The target is a bacterial anti-sigma factor antagonist: MKITIENGKETVINLSGQLDTLTSIDLEKEITPILQGEAQTVVLNGAELTYISSAGLRLLLTLQKGMKSKGGSFRLKNIQNEIMEILNITGFSHILTIE

The starting binder is a nanobody: QVQLQESGGGLVQPGGSLRLSCAASGFTSGDLGMSWVRQAPGEGREWVSRIDIIIDIIYYADSVKGRFTIARDNVKNTLYLLMDSLKSDDTAVYYCARLVLLPGKNKYKDYWGQGTQVTVSS

Backbone model:
């Protein structure tokens, strides 16, 4: 899986490939400094994200809670249909902004 | 293969209490949600309560709010339904259902137990 961070008015996390148990460890390392830093708006771009595990879903919750706790915002964009179905049935659509 | 075993049903008087259990076996990674669903004689299935496991949010049907409590024990991999102030209308077979994300796929499946009978005699 490839992770690209773009800094600007918004911090954009671009994911390409599969977010499984092992690659979730890599993503967690990348999001920790974002949550501890000054970023106030984070957007996760899932245009090339093809799979998400339960570990990956827990990281979405970590991002949501972490950004909310520092008064910022977190949202998703370009989520593929199969992953969007998973987000719906797990209740994430009730707590996340998904574009 | 995930297998679910409900227990704790029985005959109880109105106003009484029961605790239902749903023990799961097989693989348990990828659990997304757990619920209780009931079916009264001659009726369709009615959802009772659900927990969305990842976001940890609990839902109740209006007919059971304030009387029923759903809980889970992650160590025992067991789902509970604590039922208080039981009424004759609560008489039903109670099923445990489990929503599981399939490993390596963007797909999910519901697994159901065989049910446990709750009878509230008036």

The site is largely helical. The binder's CDR2 lies against target L57, R58, F92 and I95, CDR1 meets target T90, and CDR3 runs from target I86 and I89 to the target loop spanning T50 to S53. Numbering is sequential along each chain, with no antibody scheme. Target residues are marked as such, and all others are the binder's. Every structure and change in binding here is a computed prediction, and none has been measured.

Q: D52, in CDR2, rests against target T90. In your opinion, does D52N push affinity up or down?

A: Down, and the predicted drop is large. No reliable bound arrangement emerges. Swapping an acid for an amide hardly changes the shape, and the contact with target T90 does not explain so large a loss.

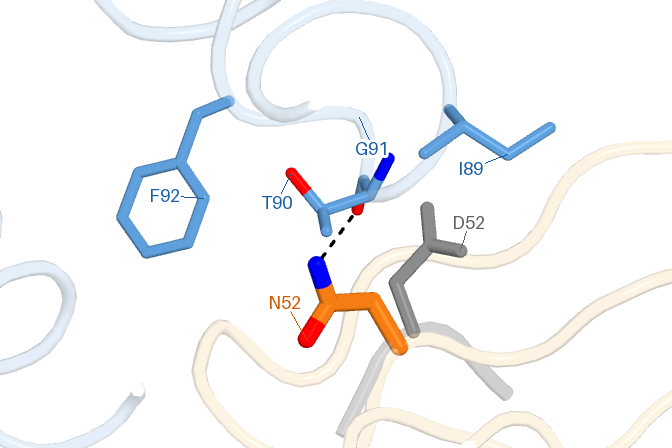
D52N beside target I89, T90, G91 and F92, with the old side chain gray, the new one orange and target residues blue. Here and below, any dashes link polar atoms that lie close in one sampled model; some don't hold up in repeat predictions, and the text doesn't count them.

Q: Also in CDR2, I57 grazes target I95, while I58 has no lasting contact. If I57T and I58T were made, would binding suffer?

A: Yes, predicted binding suffers, and the variant cannot be placed with confidence. A shorter side chain at 57 may cover the edge of the site less well, though this pair alone cannot assign blame.

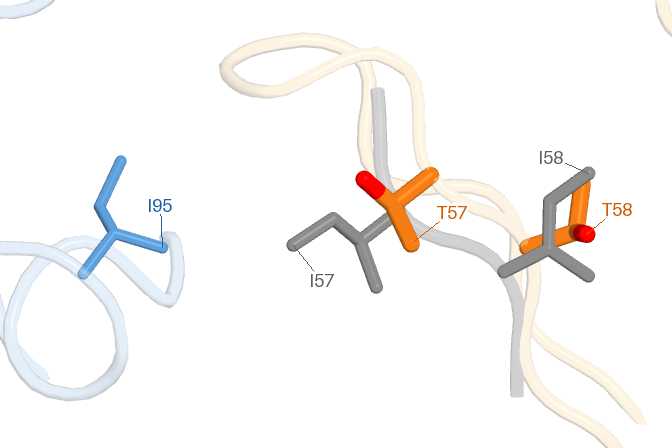
I57T and I58T near target I95, with the variant laid onto the earlier pose.

Q: I54 in CDR2 nestles against target L57, R58 and F92. In CDR3, L101 touches target S53 and I86, and the G104 backbone hydrogen-bonds to target Y51. Is I54W with L101I and G104I an upgrade?

A: No, a severe predicted downgrade, with no dependable pose. Tryptophan may crowd the site, or the branched isoleucines may distort CDR3.

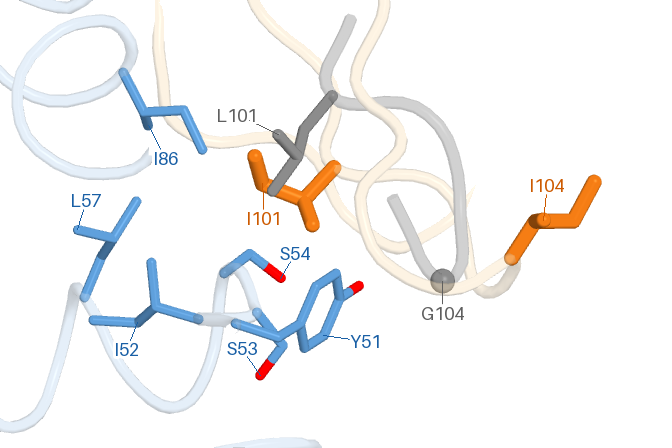
L101I and G104I with target Y51, S53 and I86.

Q: D110, in CDR3, makes no steady contact with the target. Would you classify D110Y as affinity-enhancing, affinity-reducing or neutral?

A: Affinity-enhancing, by prediction, and this variant becomes the current lead. Y110 just brushes target I89. An aromatic ring may suit that hydrophobic neighbourhood better than a charge does, although so light a contact is a thin explanation.

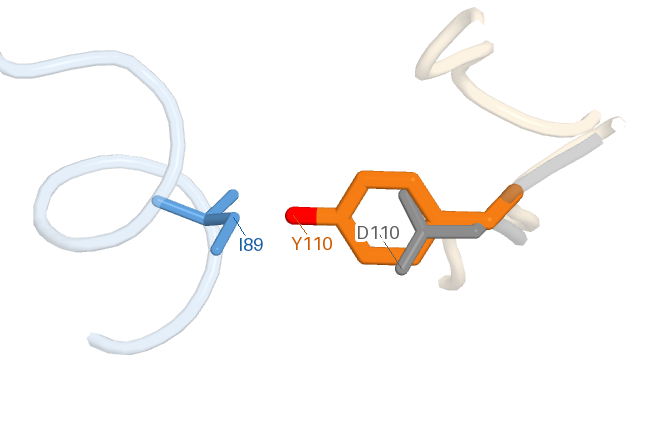
D110Y beside target I89.

Q: In the current lead, I55 in CDR2 lies against target G91, F92 and I95. Y108 in CDR3 hydrogen-bonds to target E85 and leans on target E85 and I89. Could you tell me whether I55W with Y108D binds more tightly or more loosely?

A: Far more loosely, the prediction says, and the pose is uncertain. Tryptophan may be too bulky, while aspartate gives up a ring and would put a negative charge near target E85. Either could be responsible.

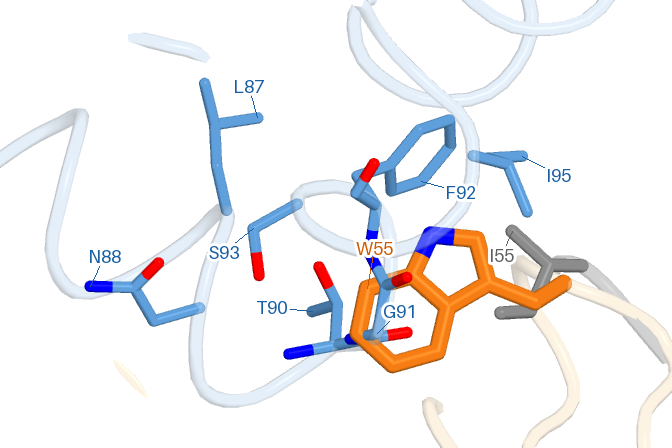
I55W, overlaid on the earlier pose, among target G91, F92 and I95.

Q: Along CDR3, P103 skims target Y51. N106 hydrogen-bonds to the backbone of target T50 and I52 and touches target Y51 and E82, while Y108 holds target E85 and I89. Which way do P103F, N106M and Y108W together push affinity?

A: Steeply down in the prediction, with no convincing placement. Methionine cannot reproduce the amide's hydrogen bonds, tryptophan lacks tyrosine's hydroxyl, and losing proline may loosen the loop. Their shares of the loss are unknown.

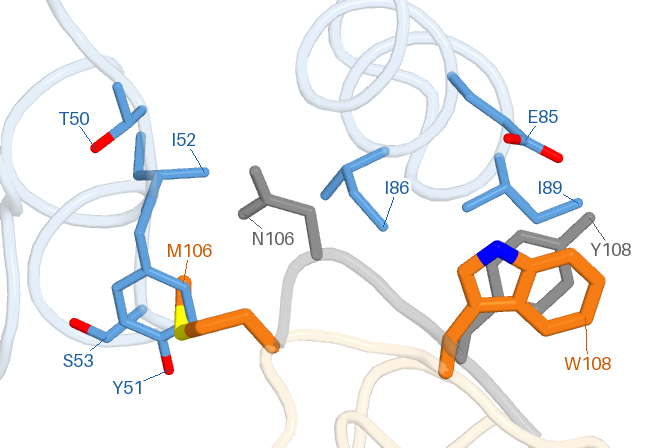
N106M and Y108W, overlaid on the earlier pose, with target T50, I52, E85 and I89.

Q: L32 in CDR1 and D52 both touch target T90, and L99 in CDR3 touches target I89. Would binding suffer with L32F, D52M and L99Y?

A: No, it is expected to hold steady, so the current lead stays. F32 loses steady contact, M52 meets target G91, and Y99 lies against target I89 and T90, hydrogen-bonding to the former's backbone. L101 trades target S53 for target T90. Gains may offset losses, and in this company position 52 does not need an acid.

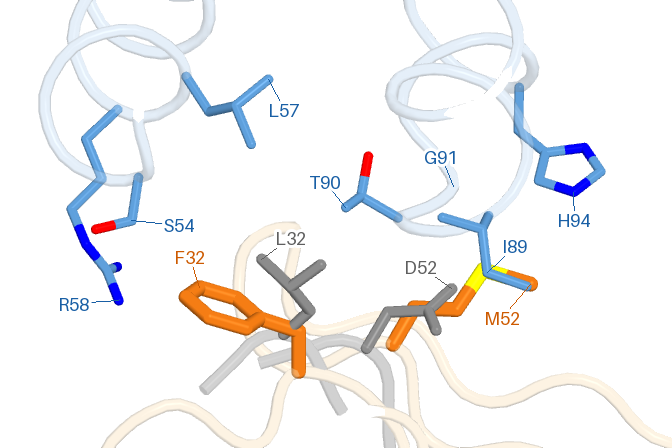
D52M and L32F with target S54, T90 and G91.

Q: D52 sits on target T90, and I54 on target L57, R58 and F92. Is D52K with I54N an upgrade?

A: No, a large predicted downgrade, without a trustworthy pose. Asparagine would bring a polar amide into a mostly oily patch, and lysine reverses a charge close by. Both are plausible costs.

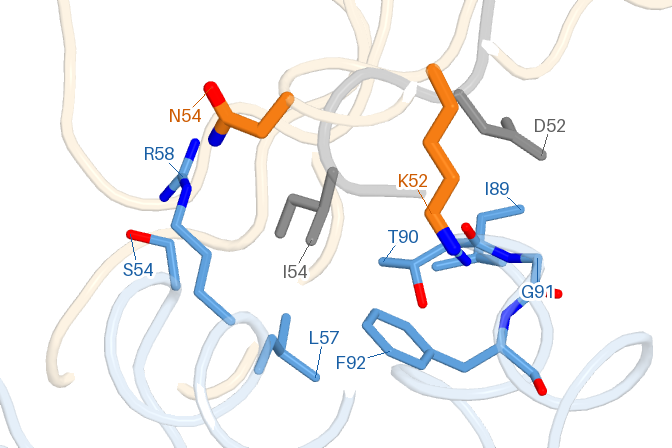
D52K and I54N, overlaid on the earlier pose, with target L57, R58, T90 and F92.

Q: I57 only grazes target I95, and K105 in CDR3 only grazes target Y51. How would you classify I57R with K105R: enhancing, reducing or neutral?

A: Enhancing for predicted affinity, and both mutations join D110Y in the current lead. R57 now lies against target H94, while R105 still just skims target Y51. Arginine's longer reach at 57 is a likely contributor, but neither mutation is tested alone.

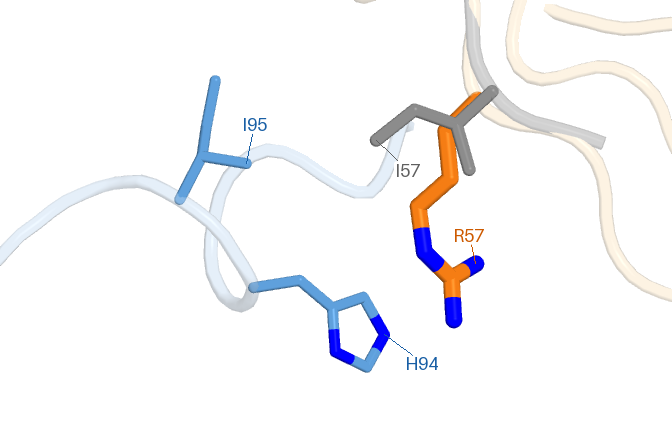
I57R beside target H94 and I95.

Q: G30 in CDR1 lightly touches target S54, L32 rests on target T90, and P103 brushes target Y51. Does the variant with G30S, L32Y and P103W bind more tightly or more loosely than the current lead?

A: More loosely, as modelled. S30 has no lasting contact, Y32 meets target S54 in place of target T90, and W103 adds nothing evident. L101 also loses target S53. The larger ring at 32 may unsettle the local fit.

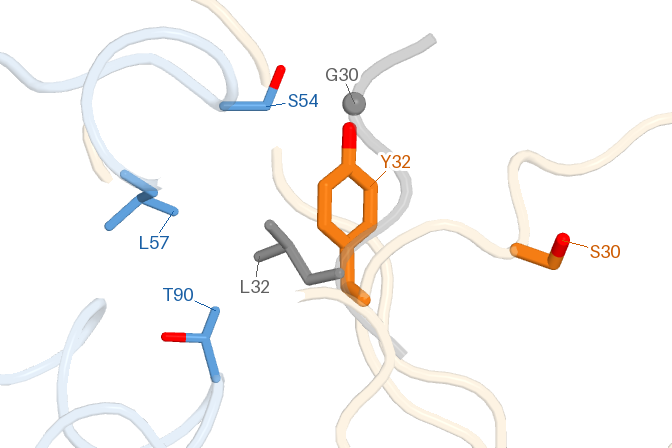
L32Y and G30S with target S54, L57 and T90.

Q: R105 makes only glancing contact with target Y51. Do you think R105L pushes affinity up or down?

A: Down, by prediction. L105 makes the same glancing contact, so the contacts do not explain it. Perhaps this loop position prefers a charged, water-friendly side chain.

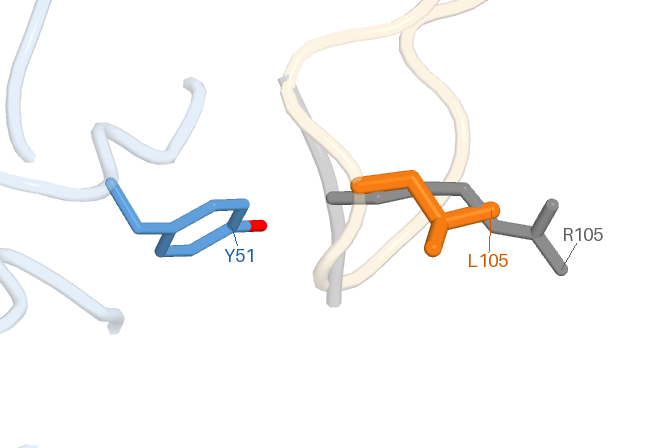
R105L beside target Y51.

Q: D31, in CDR1, has no regular partner on the target. If D31L were made, would binding suffer?

A: No, computed binding holds steady, and the current lead is kept. L31 finds no partner either, which probably explains why so different a side chain is tolerated.

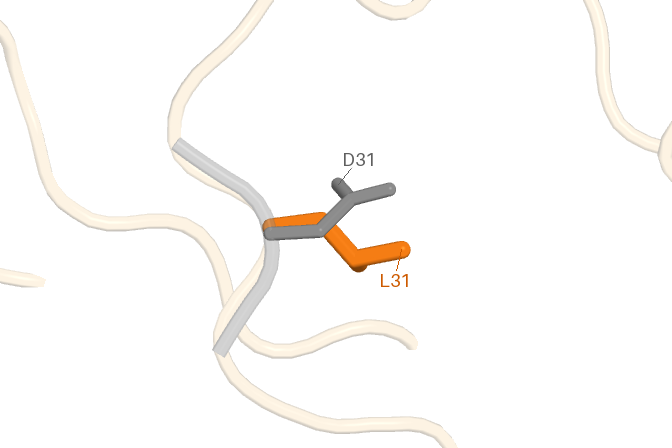
D31L, with no target residue close enough to draw.

Q: L32 rests on target T90, and R57 on target H94. Is L32Y with R57Y an upgrade?

A: No, a major predicted downgrade, and no clear pose emerges. Both variants carrying L32Y have lost ground, which casts suspicion on it, but removing arginine from beside target H94 could matter as much.

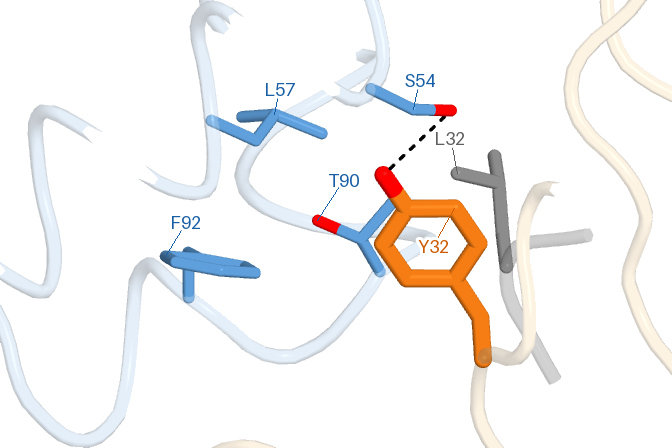
L32Y with target S54, L57, T90 and F92.

Q: I58 has no steady hold on the target. Is I58T alone affinity-enhancing, affinity-reducing or neutral?

A: Neutral in the prediction, and it is not adopted. T58 stays out of contact, although Y59 now meets target H94 and Y108 meets target I86. This points to I57T as the cause of the earlier double-threonine loss, with the caution that the background has since changed.

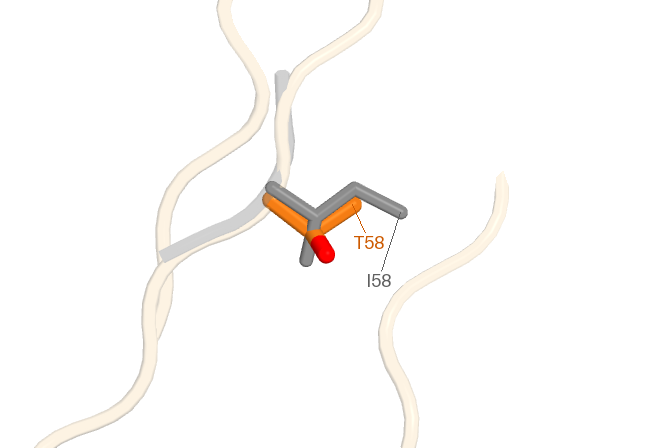
I58T, with no target residue near enough to show.

Q: G30 brushes target S54, while G33, also in CDR1, has no stable contact. Would you kindly tell me whether G30D with G33A binds more tightly or more loosely?

A: Neither; it is predicted to bind about as well, so the current lead stands. D30 hydrogen-bonds to target S54, R50 gains a hydrogen bond to the backbone of target I89, and A33 remains unengaged. The new bonds may only repay the cost of taking polar groups out of water.

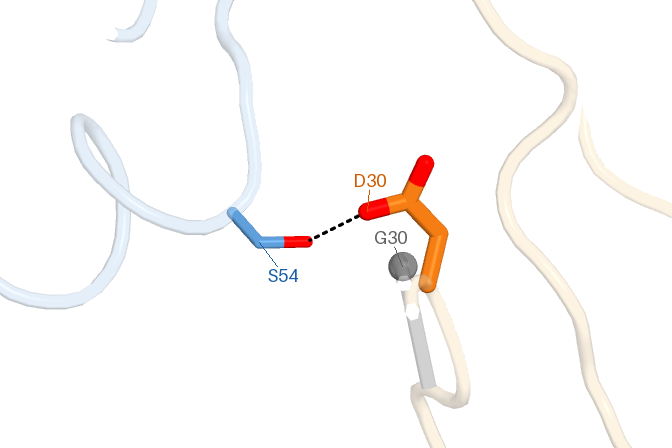
G30D beside target S54.

Q: Neither I58 nor K109, in CDR3, keeps contact with the target. Does I58T with K109R move affinity up or down?

A: Neither direction, it seems from the prediction, and the pair is set aside. Both new side chains stay clear of the target. Y59 again meets target H94 and Y108 meets target I86, as with I58T alone, so K109R appears to add little here.

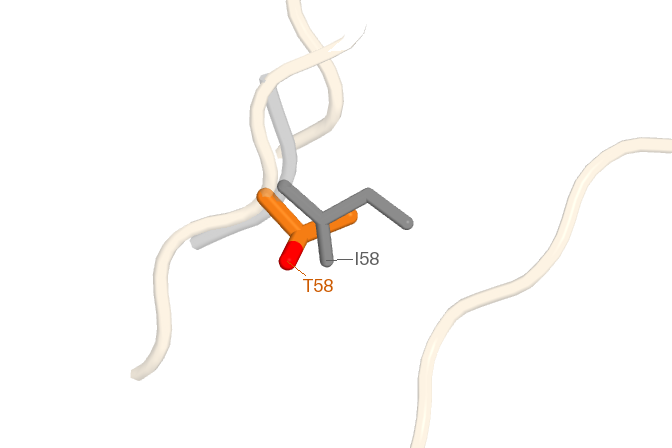
I58T in the paired variant, with no target residue within drawing range.

Q: I55 lies against target G91, F92 and I95. In CDR3, P103 skims target Y51, and K107 skims target E82 and I86. Would binding suffer with I55S, P103W and K107M?

A: Yes, predicted binding suffers badly, and the placement becomes unreliable. A small, polar serine would probably leave the hydrophobic patch poorly covered, though the two CDR3 mutations may contribute.

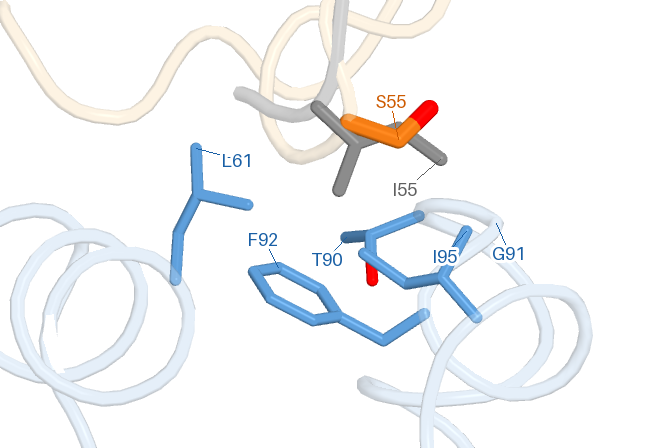
I55S, overlaid on the earlier pose, with target L61, G91, F92 and I95.

Q: G30 grazes target S54, and D31 and K109 have no steady contacts. Is G30D with D31L and K109R an upgrade?

A: Yes, a predicted upgrade, and all three enter the current lead. D30 both hydrogen-bonds to and presses against target S54. L31 and R109 remain out of contact, and L101 loses target I86. Each mutation has already appeared in a neutral variant, so the benefit may depend on the combination, perhaps with L31 helping to position D30.

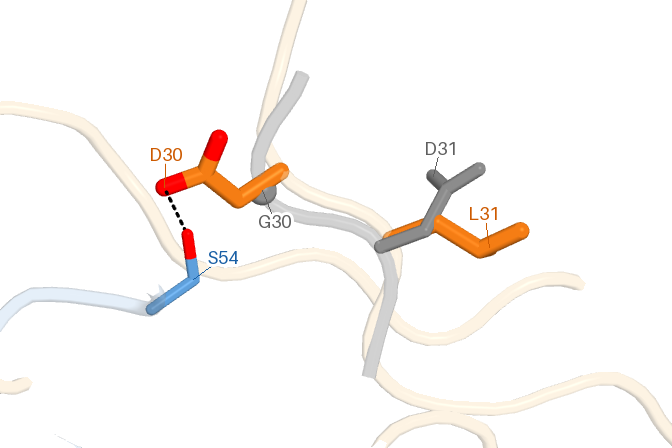
G30D and D31L near target S54.

Q: I54 now sits among target S54, L57, R58 and F92. Would you call I54F affinity-enhancing, affinity-reducing or neutral?

A: Strongly affinity-reducing, as computed, so isoleucine stays. F54 touches the same residues, and L101 even regains target I86, so the contacts alone do not account for the loss. The likely issue is shape: a broad, flat ring may fit poorly where a compact, branched chain fits well.

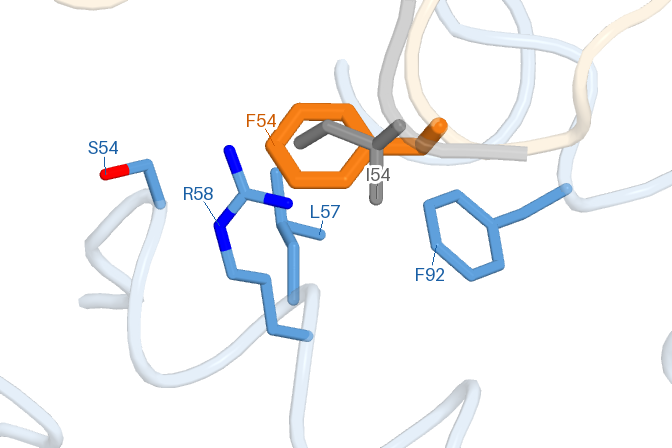
I54F among target S54, L57, R58 and F92.

The best design overall carries G30D, D31L, I57R, K105R, K109R and D110Y: QVQLQESGGGLVQPGGSLRLSCAASGFTSDLLGMSWVRQAPGEGREWVSRIDIIIDRIYYADSVKGRFTIARDNVKNTLYLLMDSLKSDDTAVYYCARLVLLPGRNKYRYYWGQGTQVTVSS

It is predicted to bind far better than the starting nanobody, with moderate confidence in the modelled interface.

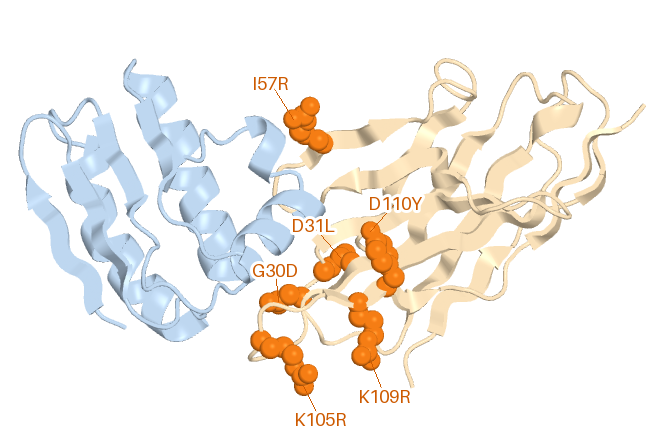
The whole final complex, with the target pale blue, the binder pale orange and side chains that differ from the start as orange spheres.

So what does this target want from a binder? The predictions favor aliphatic side chains at the centre: I54 against target L57, R58 and F92, I55 against target G91, F92 and I95, L32 on target T90, L99 on target I89 and L101 on target S53. They also favor keeping D52 beside target T90 and preserving the hydrogen bonds of CDR3, from G104 and N106 to the target's T50 to I52 loop and from Y108 to target E85. Much of that evidence comes from mutations made in groups.

The predicted gains come from the rim. Tyrosine at 110 helps on its own, while arginine at 57 by target H94 and aspartate at 30 by target S54 belong to combinations that help. Position 105 does better with arginine than with leucine. The clearest things to avoid are an aromatic ring at 54 and asparagine at 52, with tyrosine at 32 and very large or small polar residues at 55 also suspect. Overall, the predictions favor leaving the hydrophobic centre intact and building outward from its edges.